# Designing a minibinder against a CZB domain-containing protein

The target is a CZB domain-containing protein from Pseudomonadota, possibly just one domain of it.

Target sequence: MSQLTELSQNLEQSITGASLLSNAELANLEELSLKLEVYKVLMGLSNLTAEQLPDYTECRLGQWYYAGEGKASFSKSSGYREMEKPHQAVHDNARNAVARFHNGDYDGALSALAAMEQANITVIKGMSHFLKL

Starting binder: QLVKIIEKIMVFLLLSLIIKYADDDDDDDDKDRYRFFRKVARIAIEFPEDEDDDETEEFRRIFDAA

Co-folded model of the target and the binder:
């Protein structure tokens, strides 16, 4: 086997790793932006409805997971499969918090907010484990 | 790391809102809203602690300068 072939394979592995790290950071920032919008609604700074919040398939992580490189390359990885439920939970609880707040269910909104934060931690830890960060 | 810094900024924004609403009025409605804001802020700060305090302080200085 030529040294050129081995170098090419090492470069491909390095580029793949850098791409995965960049996607993880962008996904985490997008989830944080979702959380910030929820906090703005509960603080009276936004009147956004639950229906106007992005669905878990519409964000960058969801597009990567269901249609992109994540599915094609890593769908059999244990970390990959374990991210789906926590990711759904972030978005579901974000919408529940906003919907319950608008309905006057303030205790329910606080419970959904806490569940959103717990699910987000699981996503972040799952991403770190999956990417060996 | 960037996510952790943004979360700290979010906590500071929530604290600023709590201070803003703490002494505006003596209405009972303001009292309920203040208590709700405190519960929201407590949720934001009680999720897992980050042990990187030095980076948080440096980011705070950078963000205040902007």
């Amino acid at each position: 086997m030529s040294q050129l072939t081995e170098l090419s394979q090492n470069l491909e592995q390095s580029i793949t790793g850098a791409s995965l790290l960049s996607n993880a950071e962008l996904a985490n920032l997008e989830e944080l932006s979702l959380k910030l919008e929820v906090y703005k609604v509960l603080m009276g700074l936004s009147n956004l409805t639950a229906e106007q919040l992005p669905d878990y398939t519409e964000c960058r992580l969801g597009q990567w997971y269901y249609a992109g490189e994540g599915k094609a390359s890593f769908s059999k990885s244990s970390g990959y499969r374990e991210m789906e439920k926590p990711h759904q939970a972030v978005h579901d609880n974000a919408r529940n918090a906003v919907a319950r707040f608008h309905n006057g269910d303030y205790d329910g909104a606080l419970s959904a907010l806490a569940a959103m934060e717990q699910a987000n931690i699981t996503v972040i830890k799952g991403m770190s484990h999956f990417l060996k960060l | 790391q960037l996510v952790k810094i943004i979360e700290k900024i979010m906590v500071f924004l929530l604290l600023s809102l709590i201070i803003k609403y703490a002494d505006d009025d003596d209405d009972d409605d303001d009292k309920d809203r203040y208590r709700f804001f405190r519960k929201v802020a407590r949720i934001a700060i009680e999720f897992p602690e980050d042990e990187d305090d030095d980076e948080t302080e440096e980011f705070r200085r950078i963000f205040d300068a902007a």

All structures and binding changes described here are computed predictions, not measurements.

## The ends of helix 1 and the face of helix 2

Q: Trial 1 begins with the starting binder as the reference, meaning the best design so far. Binder V3, in helix 1, rests against target N28 and L29. What does V3Q do?

A: Predicted binding is unchanged, and the reference stays. The glutamine lies against target L32 instead, so one modest contact seems to substitute for another.

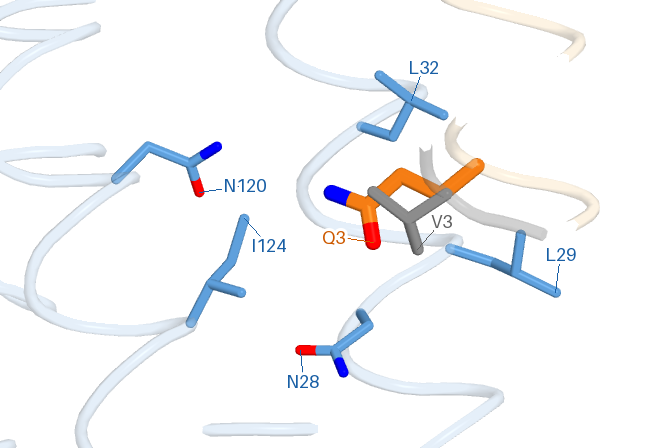
V3Q near target N28, L29 and L32, with the old side chain in gray, the new one in orange and target residues in blue. Throughout, dashed lines are the polar contacts of just the one model drawn; the text goes by what most predictions agree on, which may be fewer bonds.

Q: Farther along helix 1, binder L17 touches target M43 and L45. How does L17R fare in trial 2?

A: It ranks about level with the reference and is not kept. Arginine stays against target M43 and hydrogen-bonds to its backbone, but loses L45. The gain and loss may cancel.

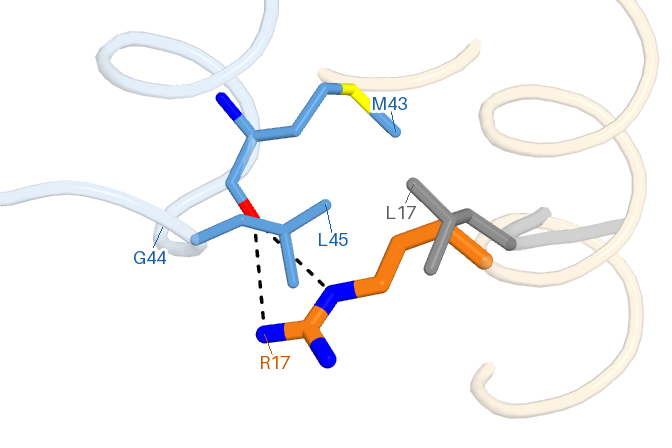
L17R with target M43, G44 and L45.

Q: Binder K39, in helix 2, leans on target L110. Trial 3 makes K39I. What follows?

A: The variant is expected to be a weaker binder and is dropped. It has no reliable modelled pose, so its contacts cannot explain why. Possibly lysine's flexible chain can cover the leucine while keeping its charge in water, and short, branched isoleucine fits less well.

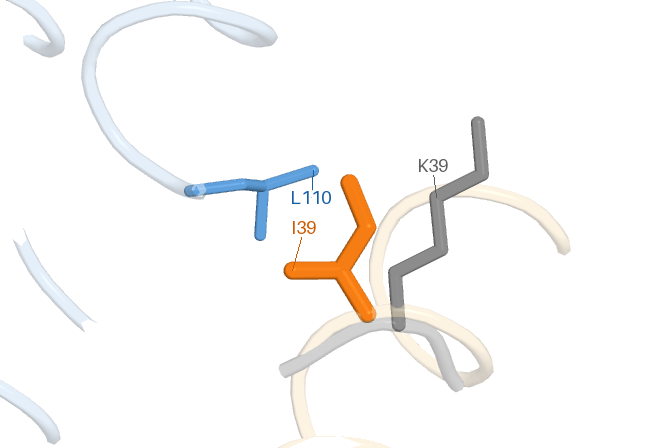
K39I laid onto the earlier design's pose, beside target L110.

Q: Trial 4 makes L2Y near the start of binder helix 1, where the leucine meets target L29. What is the effect?

A: Predicted affinity holds steady, and the mutation is set aside. Tyrosine finds no lasting partner, and binder F47 loses touch with target A114. Neither lost contact appears to matter much.

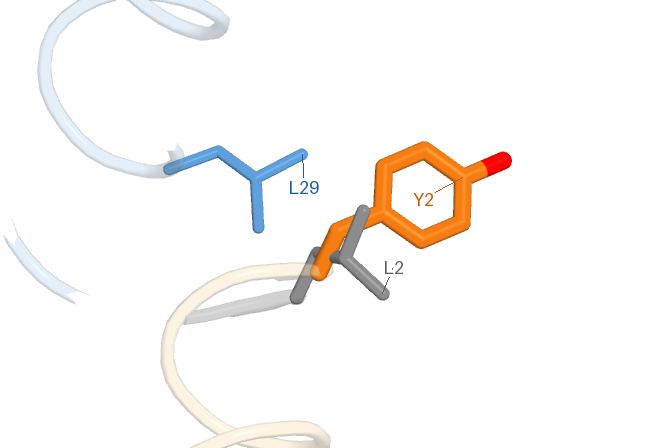
L2Y beside target L29.

## Around target Y39 and the loop after helix 2

Q: Binder A44, in helix 2, sits against target Y39. What happens when trial 5 enlarges it with A44L?

A: The modelled interaction is about as strong as before, so alanine stays. Leucine still meets target Y39, and binder E49 gains target I124. However, binder L14, L17 and F47 lose target Y39, L45 and A114, respectively. The added bulk seems to redistribute contacts without net benefit.

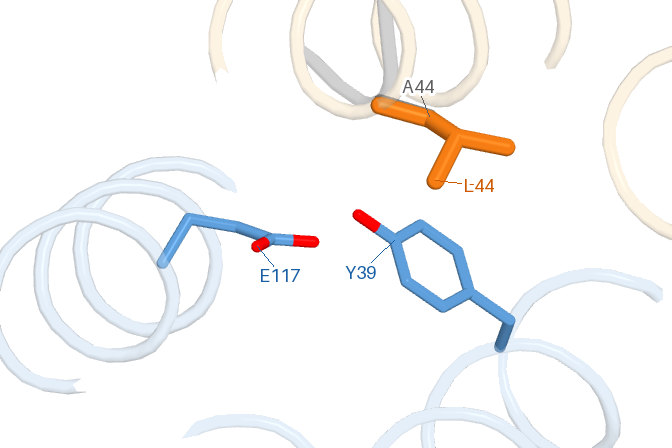
A44L with target Y39 and E117.

Q: In helix 1, binder L14 touches target Y39 and M43. How does the shorter side chain of L14V do in trial 6?

A: The ranking barely moves, and leucine is retained. Valine keeps target M43 but no longer reaches Y39. That loss may be affordable because binder M10, V40 and A44 also cover the ring.

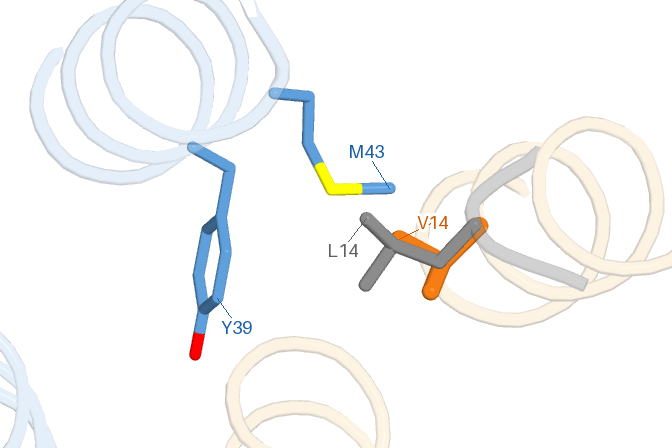
L14V with target Y39 and M43.

Q: Binder E49 lies in a loop and has no consistent contact with the target. What comes of E49S in trial 7?

A: Predicted binding is improved, and this becomes the reference. Serine makes no lasting contact either, and binder L17 loses target L45, so the contacts do not explain the gain. Removing a charge from a very acidic stretch of the binder might help indirectly.

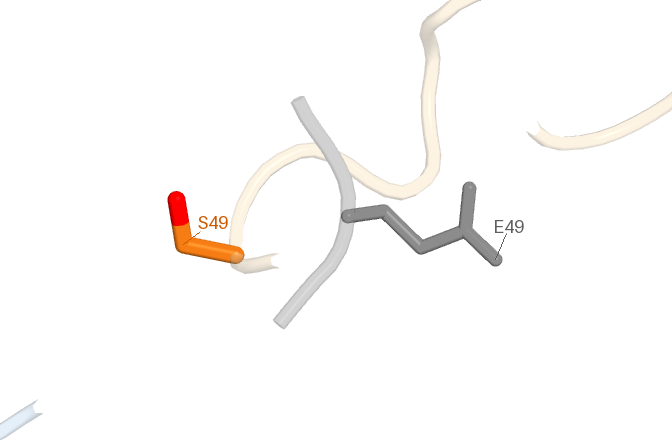
E49S, with no target residue close enough to be drawn.

## Helix 2 and its neighbours

Q: Trial 8 combines L14V, F37Y and I43M. Binder L14 touches target Y39 and M43, binder F37 touches target M43, and binder I43 nestles among target L110, L113 and A114. What is the result?

A: The combination ranks lower and is discarded. No dependable pose emerges. L14V alone was neutral earlier, which casts some suspicion on the other mutations, and methionine might fit isoleucine's hydrophobic niche poorly. Still, no single change can be blamed.

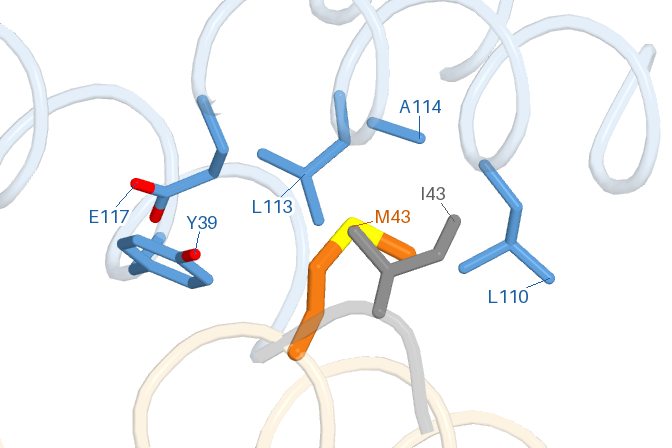
I43M with target Y39, L110, L113, A114 and E117.

Q: Binder F47, late in helix 2, spreads across target A114, E117, Q118 and I121. What does trial 9 show for F47G?

A: Predicted affinity falls, so phenylalanine stays. The variant cannot be placed on the target with confidence. Glycine removes a broad contact surface and favors helices poorly, and this version of the binder may depend on the ring to hold its position.

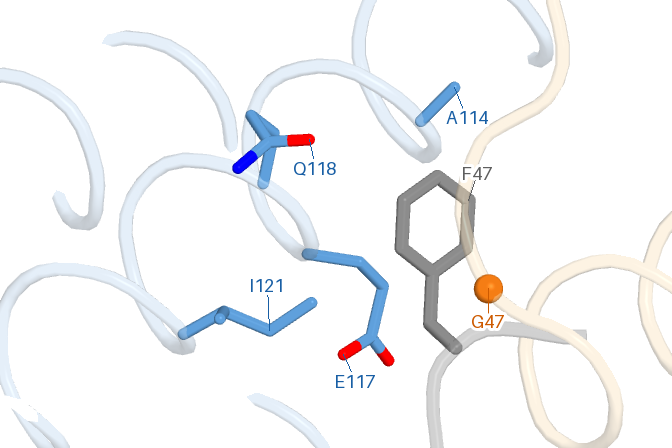
F47G with target A114, E117, Q118 and I121.

## Helix 1 and the rim around target M43

Q: Trial 10 makes V3L, L17E and Y21F in helix 1. Binder V3 touches target N28 and L29, binder L17 touches target M43, and binder Y21 only grazes that methionine. How does the set compare?

A: The modelled interaction gets stronger, and all three mutations are carried forward. Binder L3 meets target N28, L32 and I124, binder E17 stays against target M43, and binder F21 has no regular partner. The salt bridge from binder E7 to target K35 disappears. Leucine's longer hydrophobic reach is a plausible contributor, but the mutations were not tested separately.

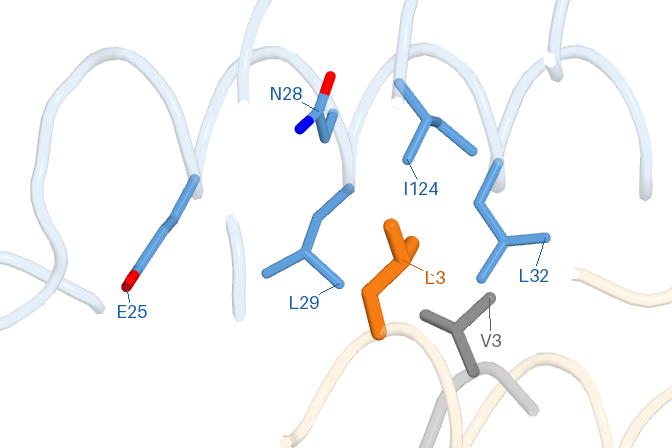
V3L with target N28, L29, L32 and I124.

Q: Binder I18, in helix 1, just brushes target M43. What does I18L do in trial 11?

A: The variant is expected to be a stronger binder and takes over as the reference. Leucine also just brushes the methionine, while binder M10 gains target L32. Leucine suits helices better than isoleucine does, so it may help by steadying helix 1.

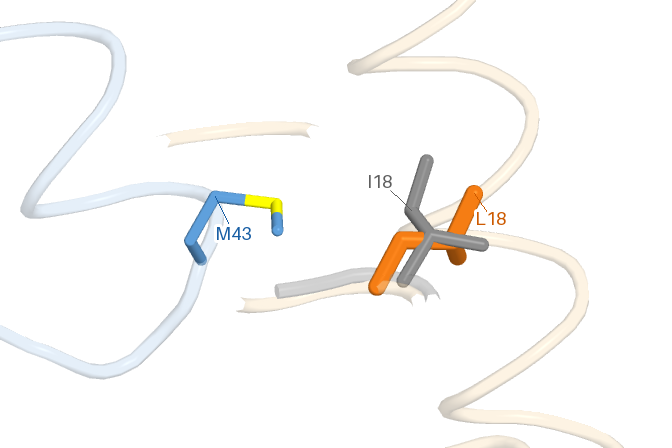
I18L beside target M43.

Q: Binder A41, in helix 2, has no stable contact with the target. Trial 12 makes A41V. Does anything change?

A: Predicted affinity rises, and the mutation is kept. Valine reaches target M43, and binder L13 and E17 both pick up target L4. The two extra methyl groups probably fill space beside the methionine and may help seat helix 1.

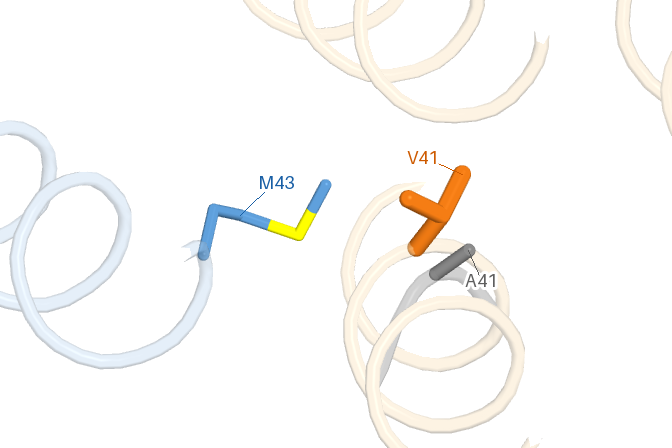
A41V beside target M43.

## The contact faces of both helices

Q: Trial 13 combines I6Q, M10Y and F36H. Binder I6 touches target L11 and L32, and binder M10 touches target L32, L36 and Y39. In helix 2, binder F36 sits among target L42, F101, Y106 and L110. How does the variant rank?

A: It ranks far lower and is abandoned. Binder Q6 keeps only target L11, while binder Y10 retains the methionine's partners and adds target L7. Binder H36 hydrogen-bonds to the backbone of target L42 and still meets F101, Y106 and L110.

Most contacts survive, so their quality may be the problem. Histidine brings polar atoms into a hydrophobic pocket, and rigid tyrosine may crowd a site that flexible methionine fits. The share of each mutation is unknown.

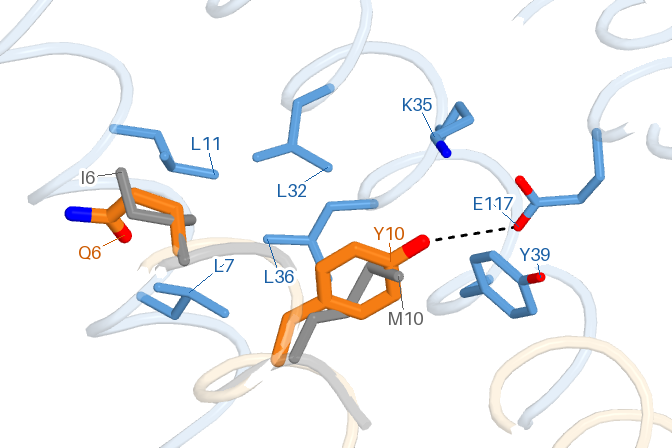
M10Y and I6Q with target L7, L11, L32, L36 and Y39.

Q: Trial 14 applies F47G to the current reference, where binder F47 covers target A114, E117 and Q118. What happens in this setting?

A: Predicted binding is essentially unchanged, and the reference keeps its phenylalanine. Glycine only skims target E117 and I121. The same mutation was harmful in trial 9, so the changes adopted since may have made the binder less reliant on this ring.

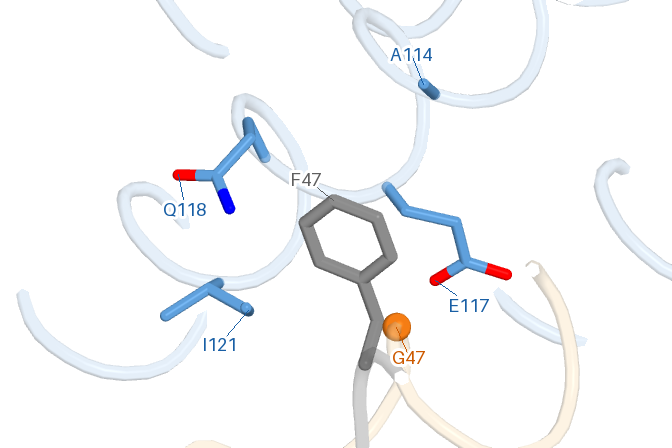
F47G with target A114, E117, Q118 and I121.

Q: Trial 15 makes L3F, I6E and F37Y. Binder L3 touches target N28, L32 and I124, binder I6 touches target L11 and L32, and binder F37 touches target M43. What is the outcome?

A: Predicted binding is improved, and all three enter the reference. Binder F3 lies against target N28, L29 and I124, binder E6 keeps target L11, and binder Y37 keeps target M43. The backbone of binder L2 gains a hydrogen bond to target E25. Binder E7 regains its salt bridge with target K35, though it also nears the like-charged target E117.

The start of helix 1 may be better seated, but no single mutation can take the credit. Since F37Y was also in trial 8, and position 6 was also polar in trial 13, neither feature is always harmful.

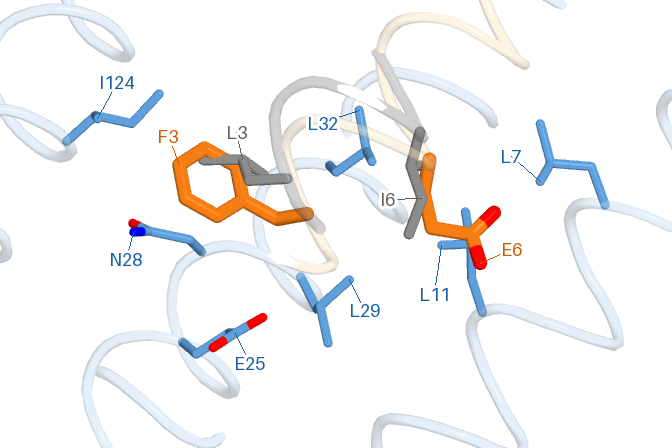
L3F and I6E with target L11, E25, N28, L29, L32 and I124.

Q: Binder Y37, in helix 2, rests on target M43. How does Y37L fare in trial 16?

A: It ranks about the same, and tyrosine stays. Leucine keeps the methionine contact, and the backbone of binder A44 gains a hydrogen bond to target Y39. Hydrophobic cover seems sufficient here, with or without a ring.

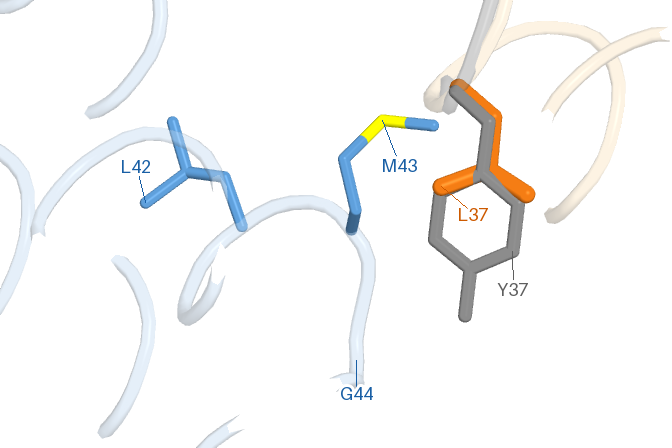
Y37L with target L42, M43 and G44.

## The complete interface

The best design is the one from trial 15, which is expected to be a much stronger binder than the start and has a confidently predicted interface. It carries V3F, I6E, L17E, I18L, Y21F, F37Y, A41V and E49S.

Final binder: QLFKIEEKIMVFLLLSELIKFADDDDDDDDKDRYRFYRKVVRIAIEFPSDEDDDETEEFRRIFDAA

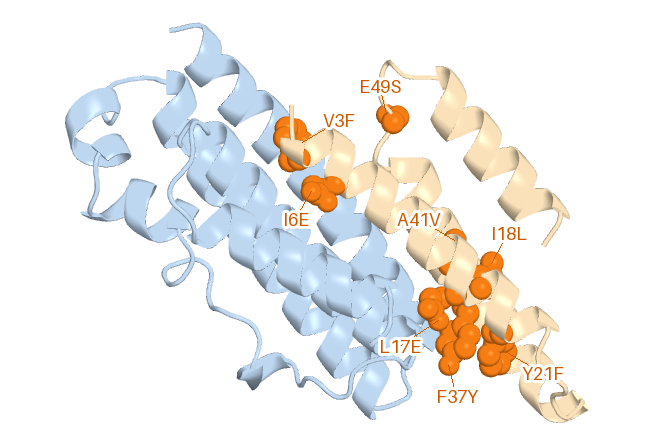
The final complex, with the target in pale blue, the binder in pale orange and side chains that differ from the start as orange spheres.

The predictions favor two helices with a largely hydrophobic contact face. On binder helix 1, a large nonpolar residue at position 3 reaches target N28 and I124, flexible M10 covers target L7, L32, L36 and Y39, and L13 and L14 meet target L4. Leucine is preferred to isoleucine at binder position 18. Binder positions 6 and 17 accept charge, and binder E7 pairs with target K35.

On binder helix 2, F36 fills the pocket of target L42, F101, Y106 and L110, while I43 covers target L110, L113 and A114. Binder V40, V41 and a tyrosine or leucine at 37 surround target M43. Alanine suffices at binder position 44, the value of binder F47 depends on context, and serine is preferred to glutamate at loop position 49.

The predictions argue against isoleucine in place of binder K39. They also suggest caution with a polar residue at binder position 36, a bulky ring at 10 or methionine at 43, although those changes were tried only in combinations.